Refining a minibinder against HU

The target is the DNA-binding protein HU from Bacillota: MANKQELVDSVAKATGLTKKDATASVDAVFASIEEALKNGEKVQLIGFGNFEVRDRAARKGRNPQTGAEIEIPASKVPAFKPGKALKEAVK

The starting minibinder is: SSEFDFSGVNAKEMIKYVTMLIDAAEEGDEDKIEEILKEMAKDGNPELAKAILERIKEIKEESDPEDYADDLYDLFSEIFFEFFMSLAR

Modelled complex:
């Protein structure tokens, strides 16, 4: 089972960092990704995947209760798309 | 915050199944999507699989046919993003 604590432990083991420093590093990675996405930037992690915000234009849809045409408003969708290596790793 | 609850979720299976859902959405393969959700529920994520299915039903009822596959792709890729961000908390 992967969770934040297990990720931190793995980073500390792999790097030789203390758990305190590994925790700070893991926190900084996620904070950096969030900040980049807030600014409309993509985060491309080669061999892992891409984080991005997808822009969805306003479009037509249906009210399912009445059948009437409605407008689905424009929105921003935060997204992760796995890369080839990650897809192969979880097969 | 996320509309999905990831507490207690088996992370390995989550990554596997959501990756498969993204691929199936790109192919427009609804039968495959349903099959993946059934396997996801069986492997210990029944509440998450149910929540995803309910969202798919809403999208199917609201979206024009030409937008449906893209709307599913957006849903699954957003779920994947939200899962990763839940690890930060």
């Amino acid at each position: 089972m992967a969770n934040k604590q297990e990720l931190v432990d793995s980073v500390a083991k792999a790097t030789g960092l203390t758990k305190k420093d590994a925790t700070a590093s893991v926190d900084a990675v996620f904070a950096s990704i969030e900040e980049a996405l807030k600014n409309g930037e993509k985060v491309q992690l080669i061999g892992f995947g891409n984080f991005e915000v997808r822009d969805r234009a306003a479009r037509k849809g249906r009210n399912p209760q009445t059948g009437a045409e409605i407008e689905i408003p424009a929105s921003k969708v935060p997204a992760f798309k796995p890369g080839k290596a990650l897809k192969e790793a979880v097969k | 915050s996320s509309e999905f609850d990831f507490s207690g979720v088996n992370a390995k299976e989550m990554i596997k199944y959501v990756t498969m859902l993204i691929d199936a959405a790109e192919e427009g393969d609804e039968d495959k999507i349903e099959e993946i959700l059934k396997e996801m529920a069986k492997d210990g994520n029944p509440e998450l699989a149910k929540a995803i299915l309910e969202r798919i039903k809403e999208i199917k009822e609201e979206s024009d046919p030409e937008d449906y596959a893209d709307d599913l792709y957006d849903l699954f890729s957003e779920i994947f993003f939200e899962f990763f961000m839940s690890l930060a908390r």

All the structures and effects on binding described here come from computation, not from measurement.

Step 1. The starting design is the first template, meaning the best design so far. What happens when it receives E62D/D74E, in the binder's helices 3 and 4?

Result: Binding is predicted to diminish sharply. In the template, E62 forms a backbone hydrogen bond with the target's R62 and rests against its P64, while D74 forms salt bridges with the target's R54 and R56. The variant cannot be placed reliably on HU. Both charges are preserved, so side-chain length may matter, though either replacement could be responsible.

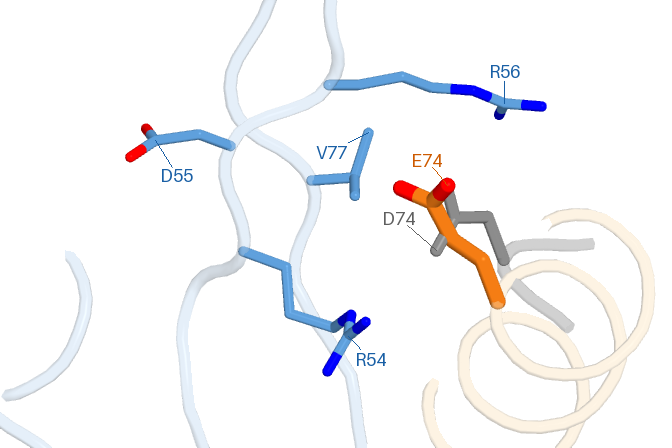
D74E near the target's R54, R56 and V77, with the old side chain gray, the new one orange and target residues blue. Only one of the repeated predictions is pictured each time, with dashes for its possible hydrogen bonds; only those that persist from model to model count as bonds in the text.

Step 2. How does K16Q/E78R, in helices 1 and 4, compare with the template?

Result: The prediction is essentially level, and the template stays. Q16 meets HU's V90, which the lysine only grazed. R78 keeps the glutamate's contact with HU's V77 but loses P78. Since even a charge reversal is tolerated, position 78 probably contributes through the carbon stem of its side chain more than through its charge.

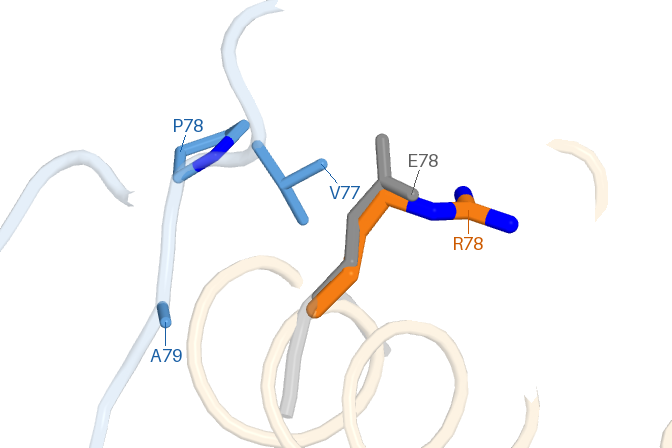
E78R beside the target's V77, P78 and A79.

Step 3. What does E62D do when paired with F81L in helix 4?

Result: This variant is far less likely to bind, by the model, and is set aside. The template's F81 fills a hydrophobic site formed by HU's L37, F51, P78 and A79, which a smaller leucine might fill poorly. However, no dependable complex emerges to inspect, and E62D has now appeared in both such cases, so it could be the cause.

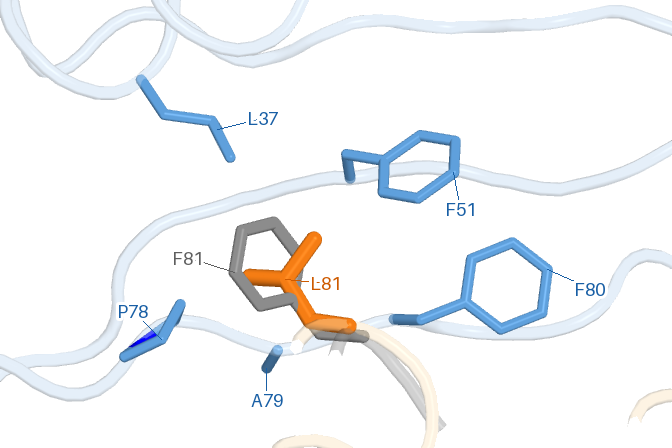
F81L among the target's L37, F51, P78, A79 and F80.

Step 4. What about E62I on its own?

Result: It is predicted to boost binding and becomes the template. I62 preserves the backbone hydrogen bond to HU's R62 and the contact with P64, and also reaches HU's I72. Proline and isoleucine offer a nonpolar surface, which plausibly suits a branched hydrocarbon better than a carboxylate. With only one replacement, the credit is clear.

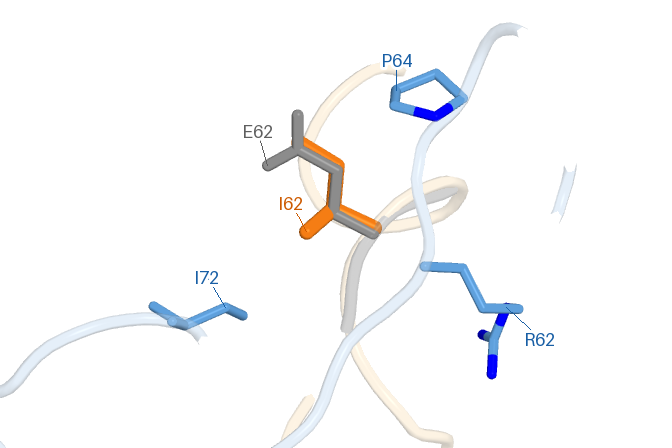
E62I with the target's R62, P64 and I72.

Step 5. How does the design respond to K60L/A88G, in helices 3 and 4?

Result: The pair comes out ahead in the prediction, and both replacements enter the template. K60 only brushed HU's R62, and L60 has no persistent partner. A88 lay against HU's F30, whereas G88 just skims K4, D27 and F30. These lighter contacts do not explain the gain, although removing a positive charge near an arginine might help.

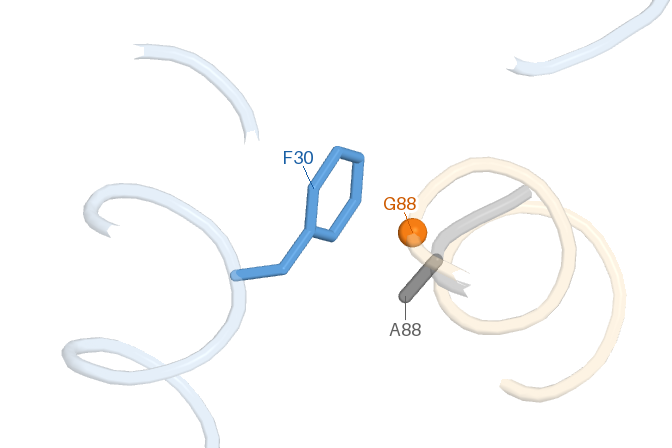
A88G next to the target's F30.

Step 6. What follows from E61L/D74W, in helices 3 and 4?

Result: A weaker binder is expected, so neither is kept. L61 settles against HU's P64, which the glutamate hardly reached. W74 lies against HU's R54, A79 and K81 but gives up the aspartate's salt bridges to R54 and R56. The binder's D70 picks up R54, while its E26 loses a bridge to K81. Added bulk seems a poor substitute for a well-placed negative charge.

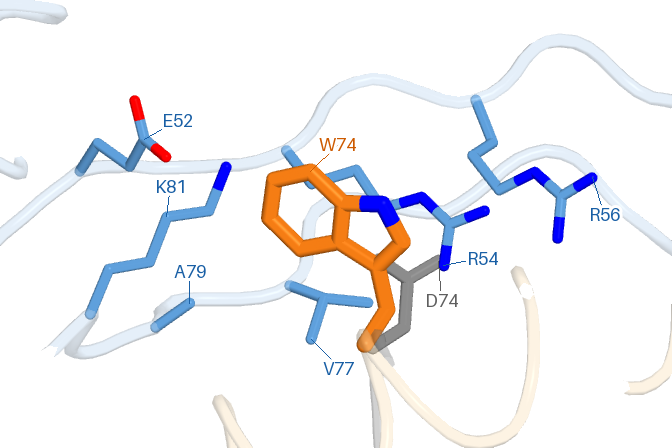
W74 from D74W amid the target's R54, R56, V77, A79 and K81.

Step 7. Where does P65A/D67G, early in helix 4, leave the design?

Result: It falls behind in the prediction and is dropped. P65 had only a glancing contact with HU's R62, and A65 has no lasting one. G67 loses the aspartate's packing and salt bridge with HU's R59, retaining only a faint touch on R56. That loss may contribute, as may the flexibility of trading proline away and adding glycine to a helix.

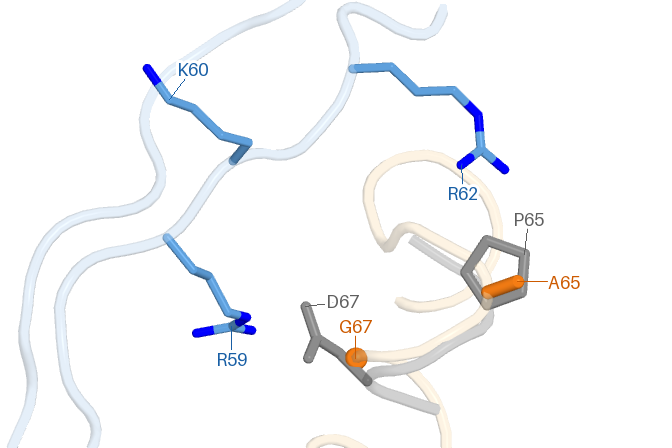
P65A/D67G near the target's R59, K60 and R62.

Step 8. What is the effect of K16D/F84Q, in helices 1 and 4?

Result: The model makes binding much less likely, and the template stands. There, K16 now rests on HU's V90, and F84 nestles among HU's F48, F51 and F80. The variant finds no trustworthy placement. A polar amide is probably ill suited to that aromatic cluster, though a short, charged aspartate beside valine could also hurt.

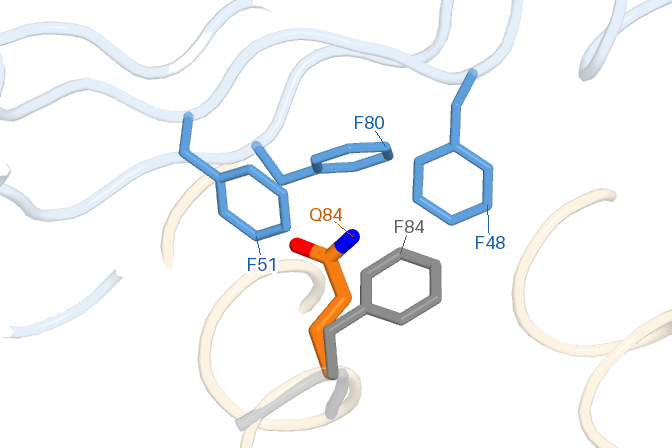
F84Q with the target's F48, F51 and F80, the variant being laid onto the earlier design's pose.

Step 9. How does S63Y/S77L, in a loop and helix 4, fare?

Result: Predicted binding hardly moves, and the template is unchanged. Y63 keeps the serine's hydrogen bond to HU's R62 and adds contact with R59 and I72. L77 keeps the contact with HU's A79 and the backbone hydrogen bond to F80, and extends to R54 and K81. Meanwhile the binder's E26 loses its bridge to K81, and its D67 loses packing against R59. Gains and losses may cancel.

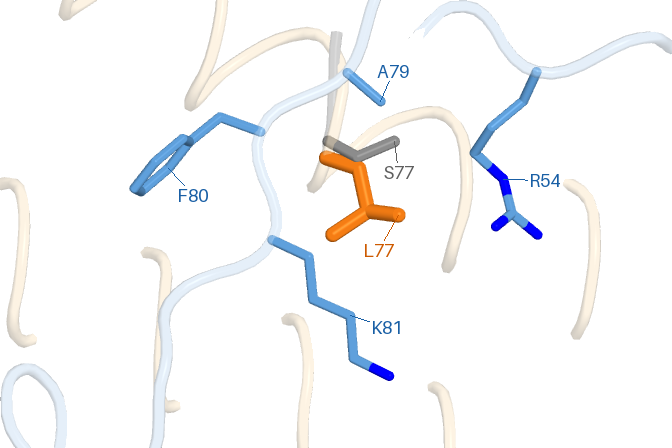
S77L beside the target's R54, A79, F80 and K81.

Step 10. What happens with F81L/G88L, both in helix 4?

Result: The pair is predicted to destabilize the complex severely and is discarded. L81 touches the same HU residues as the phenylalanine, and L88 presses against HU's F30. Elsewhere the binder's F84 gains F30, but its M85 loses F30, K16 loses V90 and L87 loses N3. Leucine may fill the site at 81 less snugly, or bulk at 88 may displace neighboring contacts; the two effects cannot be separated.

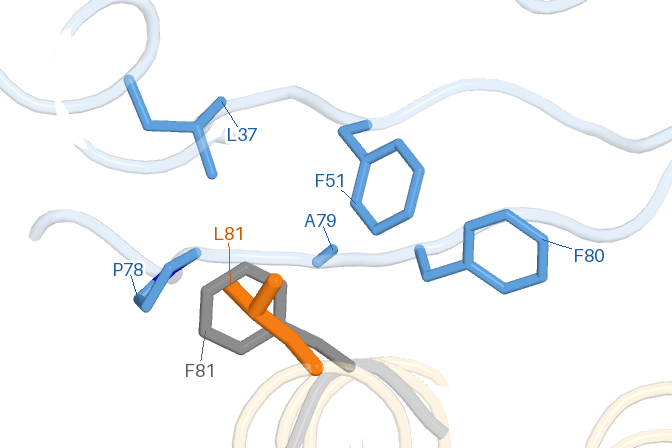
F81L surrounded by the target's L37, F51, P78, A79 and F80.

Step 11. What does A11F/S77I, in helices 1 and 4, bring?

Result: The prediction shows no real difference, so the template remains. F11 loses the alanine's contact with HU's A2. I77 retains A79 and the backbone bond to HU's F80, and adds R54, which the binder's Y73 releases. The salt bridges from the binder's E26 and D67 also disappear, suggesting that neither is indispensable and that the D67 bridge alone may not explain step 7.

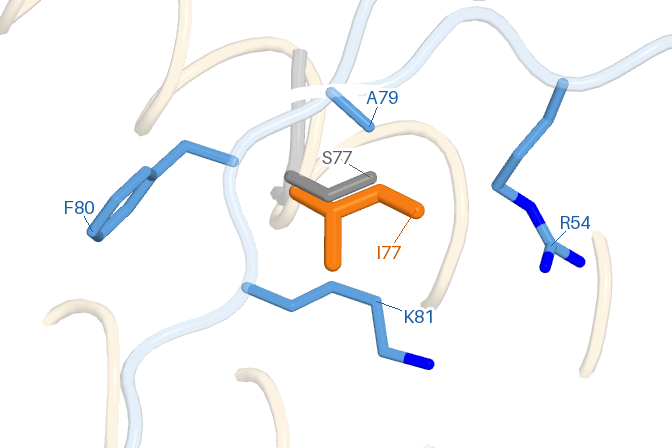
S77I with the target's R54, A79, F80 and K81.

Step 12. How do the helix 4 replacements D70W/L87M affect the complex?

Result: They are predicted to destabilize it and are not retained. W70 leans on HU's R56, which the aspartate scarcely met. M87 exchanges the leucine's packing against HU's A2 and N3 for a backbone hydrogen bond with K4. Losing that packing, or a negative charge near the arginines, could outweigh the new contacts.

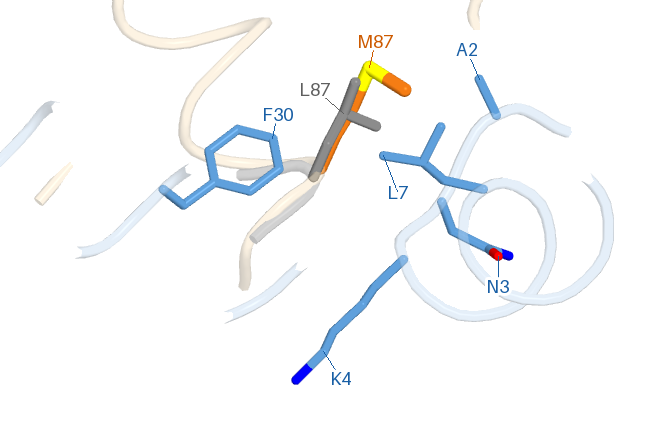
L87M near the target's A2, N3, K4, L7 and F30.

Step 13. What comes of E61A/F80A, in helices 3 and 4?

Result: This design is expected to be a stronger binder and takes over as the template. A61, like the glutamate, only grazes HU's R62 and P64. The binder's A80 still touches HU's F80 but no longer P82, which the binder's T19 also loses. The contacts offer no clear reason for the gain, but a large ring is evidently not required at 80.

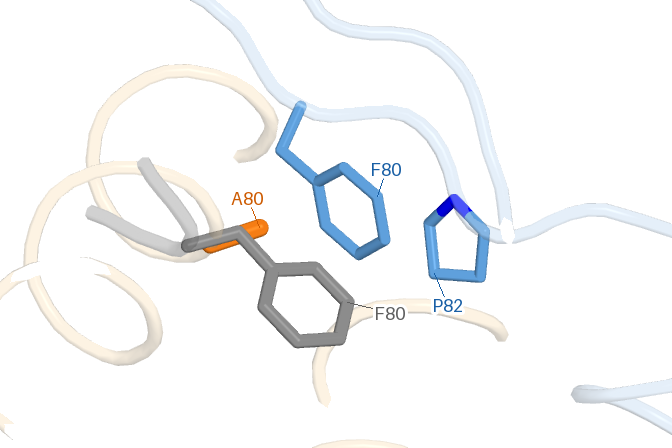
The binder's F80A beside the target's F80 and P82.

Step 14. How does V18I/D74K, in helices 1 and 4, compare?

Result: It comes out far behind in the prediction and is rejected. Neither valine nor isoleucine at 18 holds a contact with HU. K74 still lies against HU's R56 but loses both salt bridges and the contact with V77. A positive charge facing R54 and R56 is the likely problem, and a new hydrogen bond from the binder's Y73 to R54 does not make up for it.

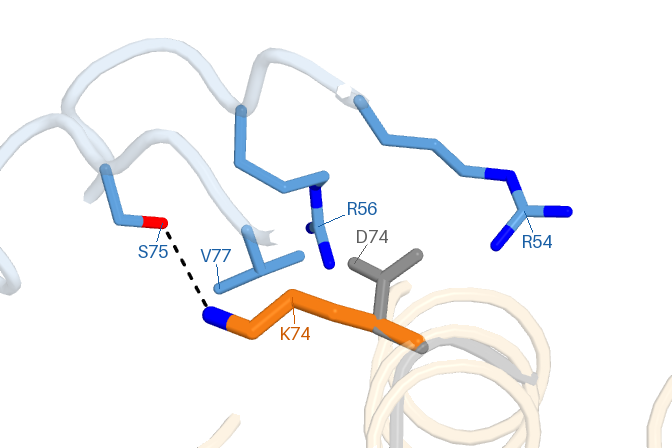
D74K facing the target's R54, R56 and V77.

Step 15. And what of K12E/D74Q, in the same helices?

Result: Binding is predicted to diminish, and the template holds. E12 leaves HU's V90 and hydrogen-bonds to the backbone of M1. Q74 touches HU's V77 and hydrogen-bonds to R54, but being neutral it forms no salt bridges; the binder's D70 takes these over. Every variant lacking D74 has done worse, which points to aspartate as the preferred residue, although each carried a second replacement.

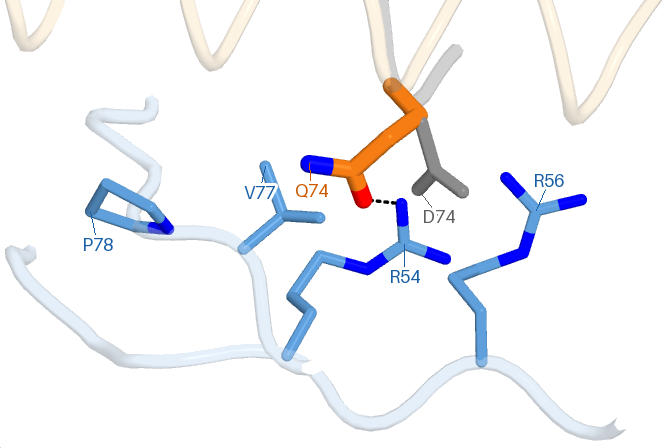
D74Q with the target's R54, R56, V77 and P78.

Step 16. What changes with T19Q/I62F, in helices 1 and 3?

Result: The variant is less likely to bind, by the model, and is not adopted. Q19 touches HU's K87 just as threonine did. F62 keeps the backbone bond to HU's R62 and the contact with P64, but loses I72, the partner gained in step 4. A flat ring may fit here less well than isoleucine, though Q19 could share the responsibility.

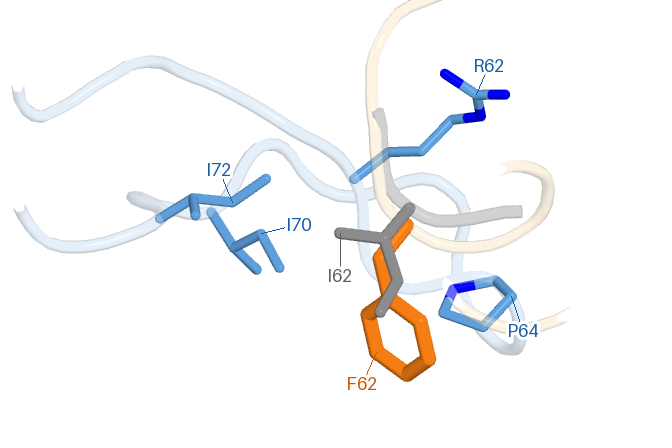
I62F near the target's R62, P64, I70 and I72.

Step 17. How does the design do with T19S/D64L, in helix 1 and the loop before helix 4?

Result: The pair is predicted to stabilize the complex, and both join the template. S19 maintains the contact with HU's K87. L64 lies against HU's K60 and G61, which the aspartate only skirted. Leucine can cover a lysine's carbon chain and the exposed backbone at a glycine, a plausible source of the gain, although neither replacement is tested alone.

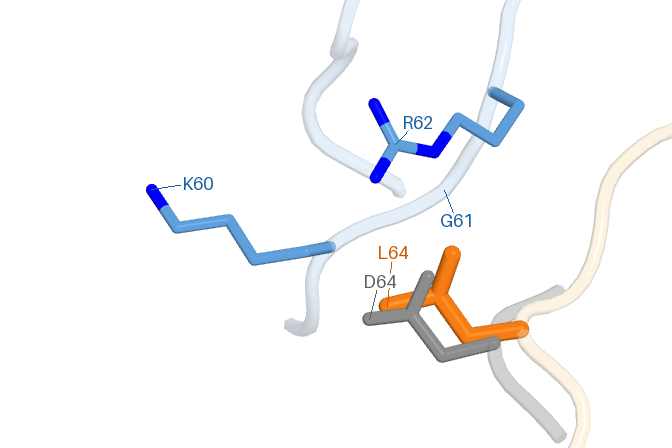
D64L alongside the target's K60, G61 and R62.

Step 18. What do the helix 1 replacements K12N/E26Q do?

Result: They leave predicted binding about where it was, and the template stays. N12 keeps the lysine's contact with HU's V90. Q26 loses the salt bridge to HU's K81 and only brushes that residue. As in steps 9 and 11, this bridge appears dispensable.

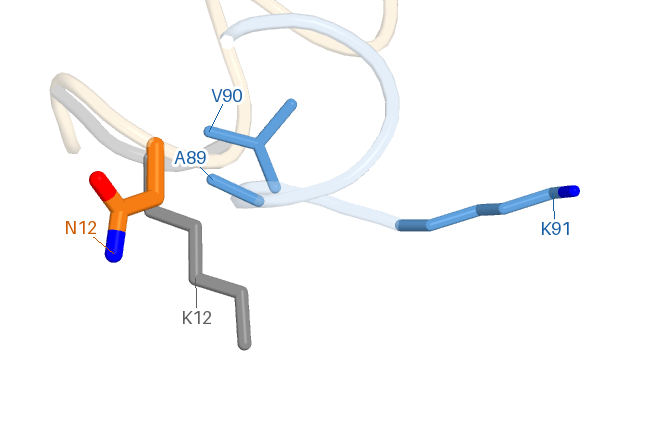
K12N by the target's A89, V90 and K91.

Step 19. What is the outcome of V9L/S77A, in a loop and helix 4?

Result: The prediction is effectively a tie, so neither is carried forward. V9 lightly touches HU's M1 and A2, and L9 just M1. A77 preserves the contact with HU's A79 and the backbone bond to F80. Serine, leucine, isoleucine and alanine all make that bond, which probably explains the tolerance at this position.

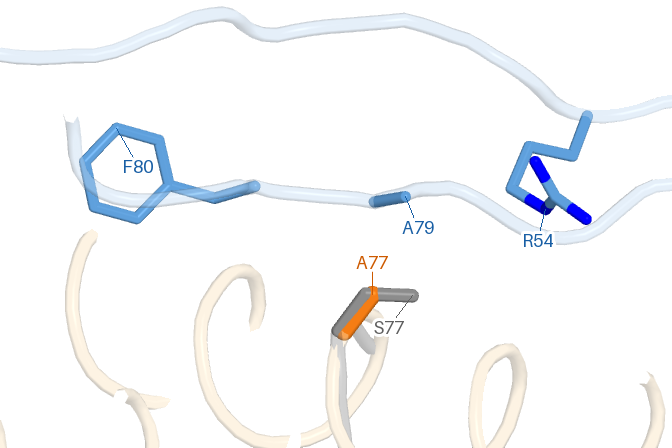
S77A with the target's R54, A79 and F80.

The best design overall is the template from step 17. It carries T19S/K60L/E61A/I62 in place of E62, together with D64L/F80A/A88G, and is predicted, with a confidently modelled interface, to bind far better than the start.

Its sequence is: SSEFDFSGVNAKEMIKYVSMLIDAAEEGDEDKIEEILKEMAKDGNPELAKAILERIKEILAISLPEDYADDLYDLFSEIAFEFFMSLGR

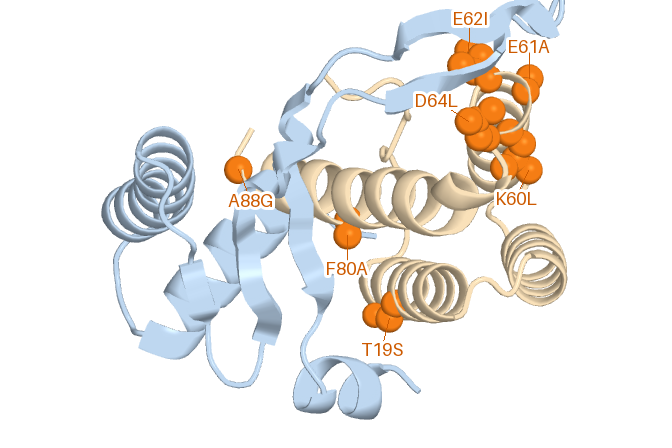
The whole final complex, with the target pale blue, the binder pale orange and the side chains that differ from the start as orange spheres.

What does HU want from a binder? The predictions favor a helix 4 that combines aromatic and acidic side chains. The binder's F81 and F84 fill the hydrophobic surface around HU's L37, F48, F51 and F80, with the binder's M85 and L87 extending the contact toward F30 and the target's N-terminus. The binder's D74, accompanied by D71 and D67, meets HU's R54, R56 and R59.

Around HU's residues 60 to 72, the predictions favor aliphatic side chains: isoleucine at binder position 62, the only gain traced to a single replacement, and probably leucine at 64. Helix 1 adds contacts with HU's L86 and V90 and a salt bridge from the binder's D23 to K87. Small residues are compatible with binder positions 19, 61, 80 and 88, while 26, 77 and 78 tolerate change.

The predictions argue against replacing the binder's D74, particularly with a positive residue, and against aspartate or phenylalanine at 62, leucine at 81, a polar residue at 84, glycine at 67 and bulk at 88. Each warning comes from paired replacements and carries that uncertainty. Extra contacts alone are no guarantee of a better prediction: the side chain's shape and charge also need to suit the surface it meets.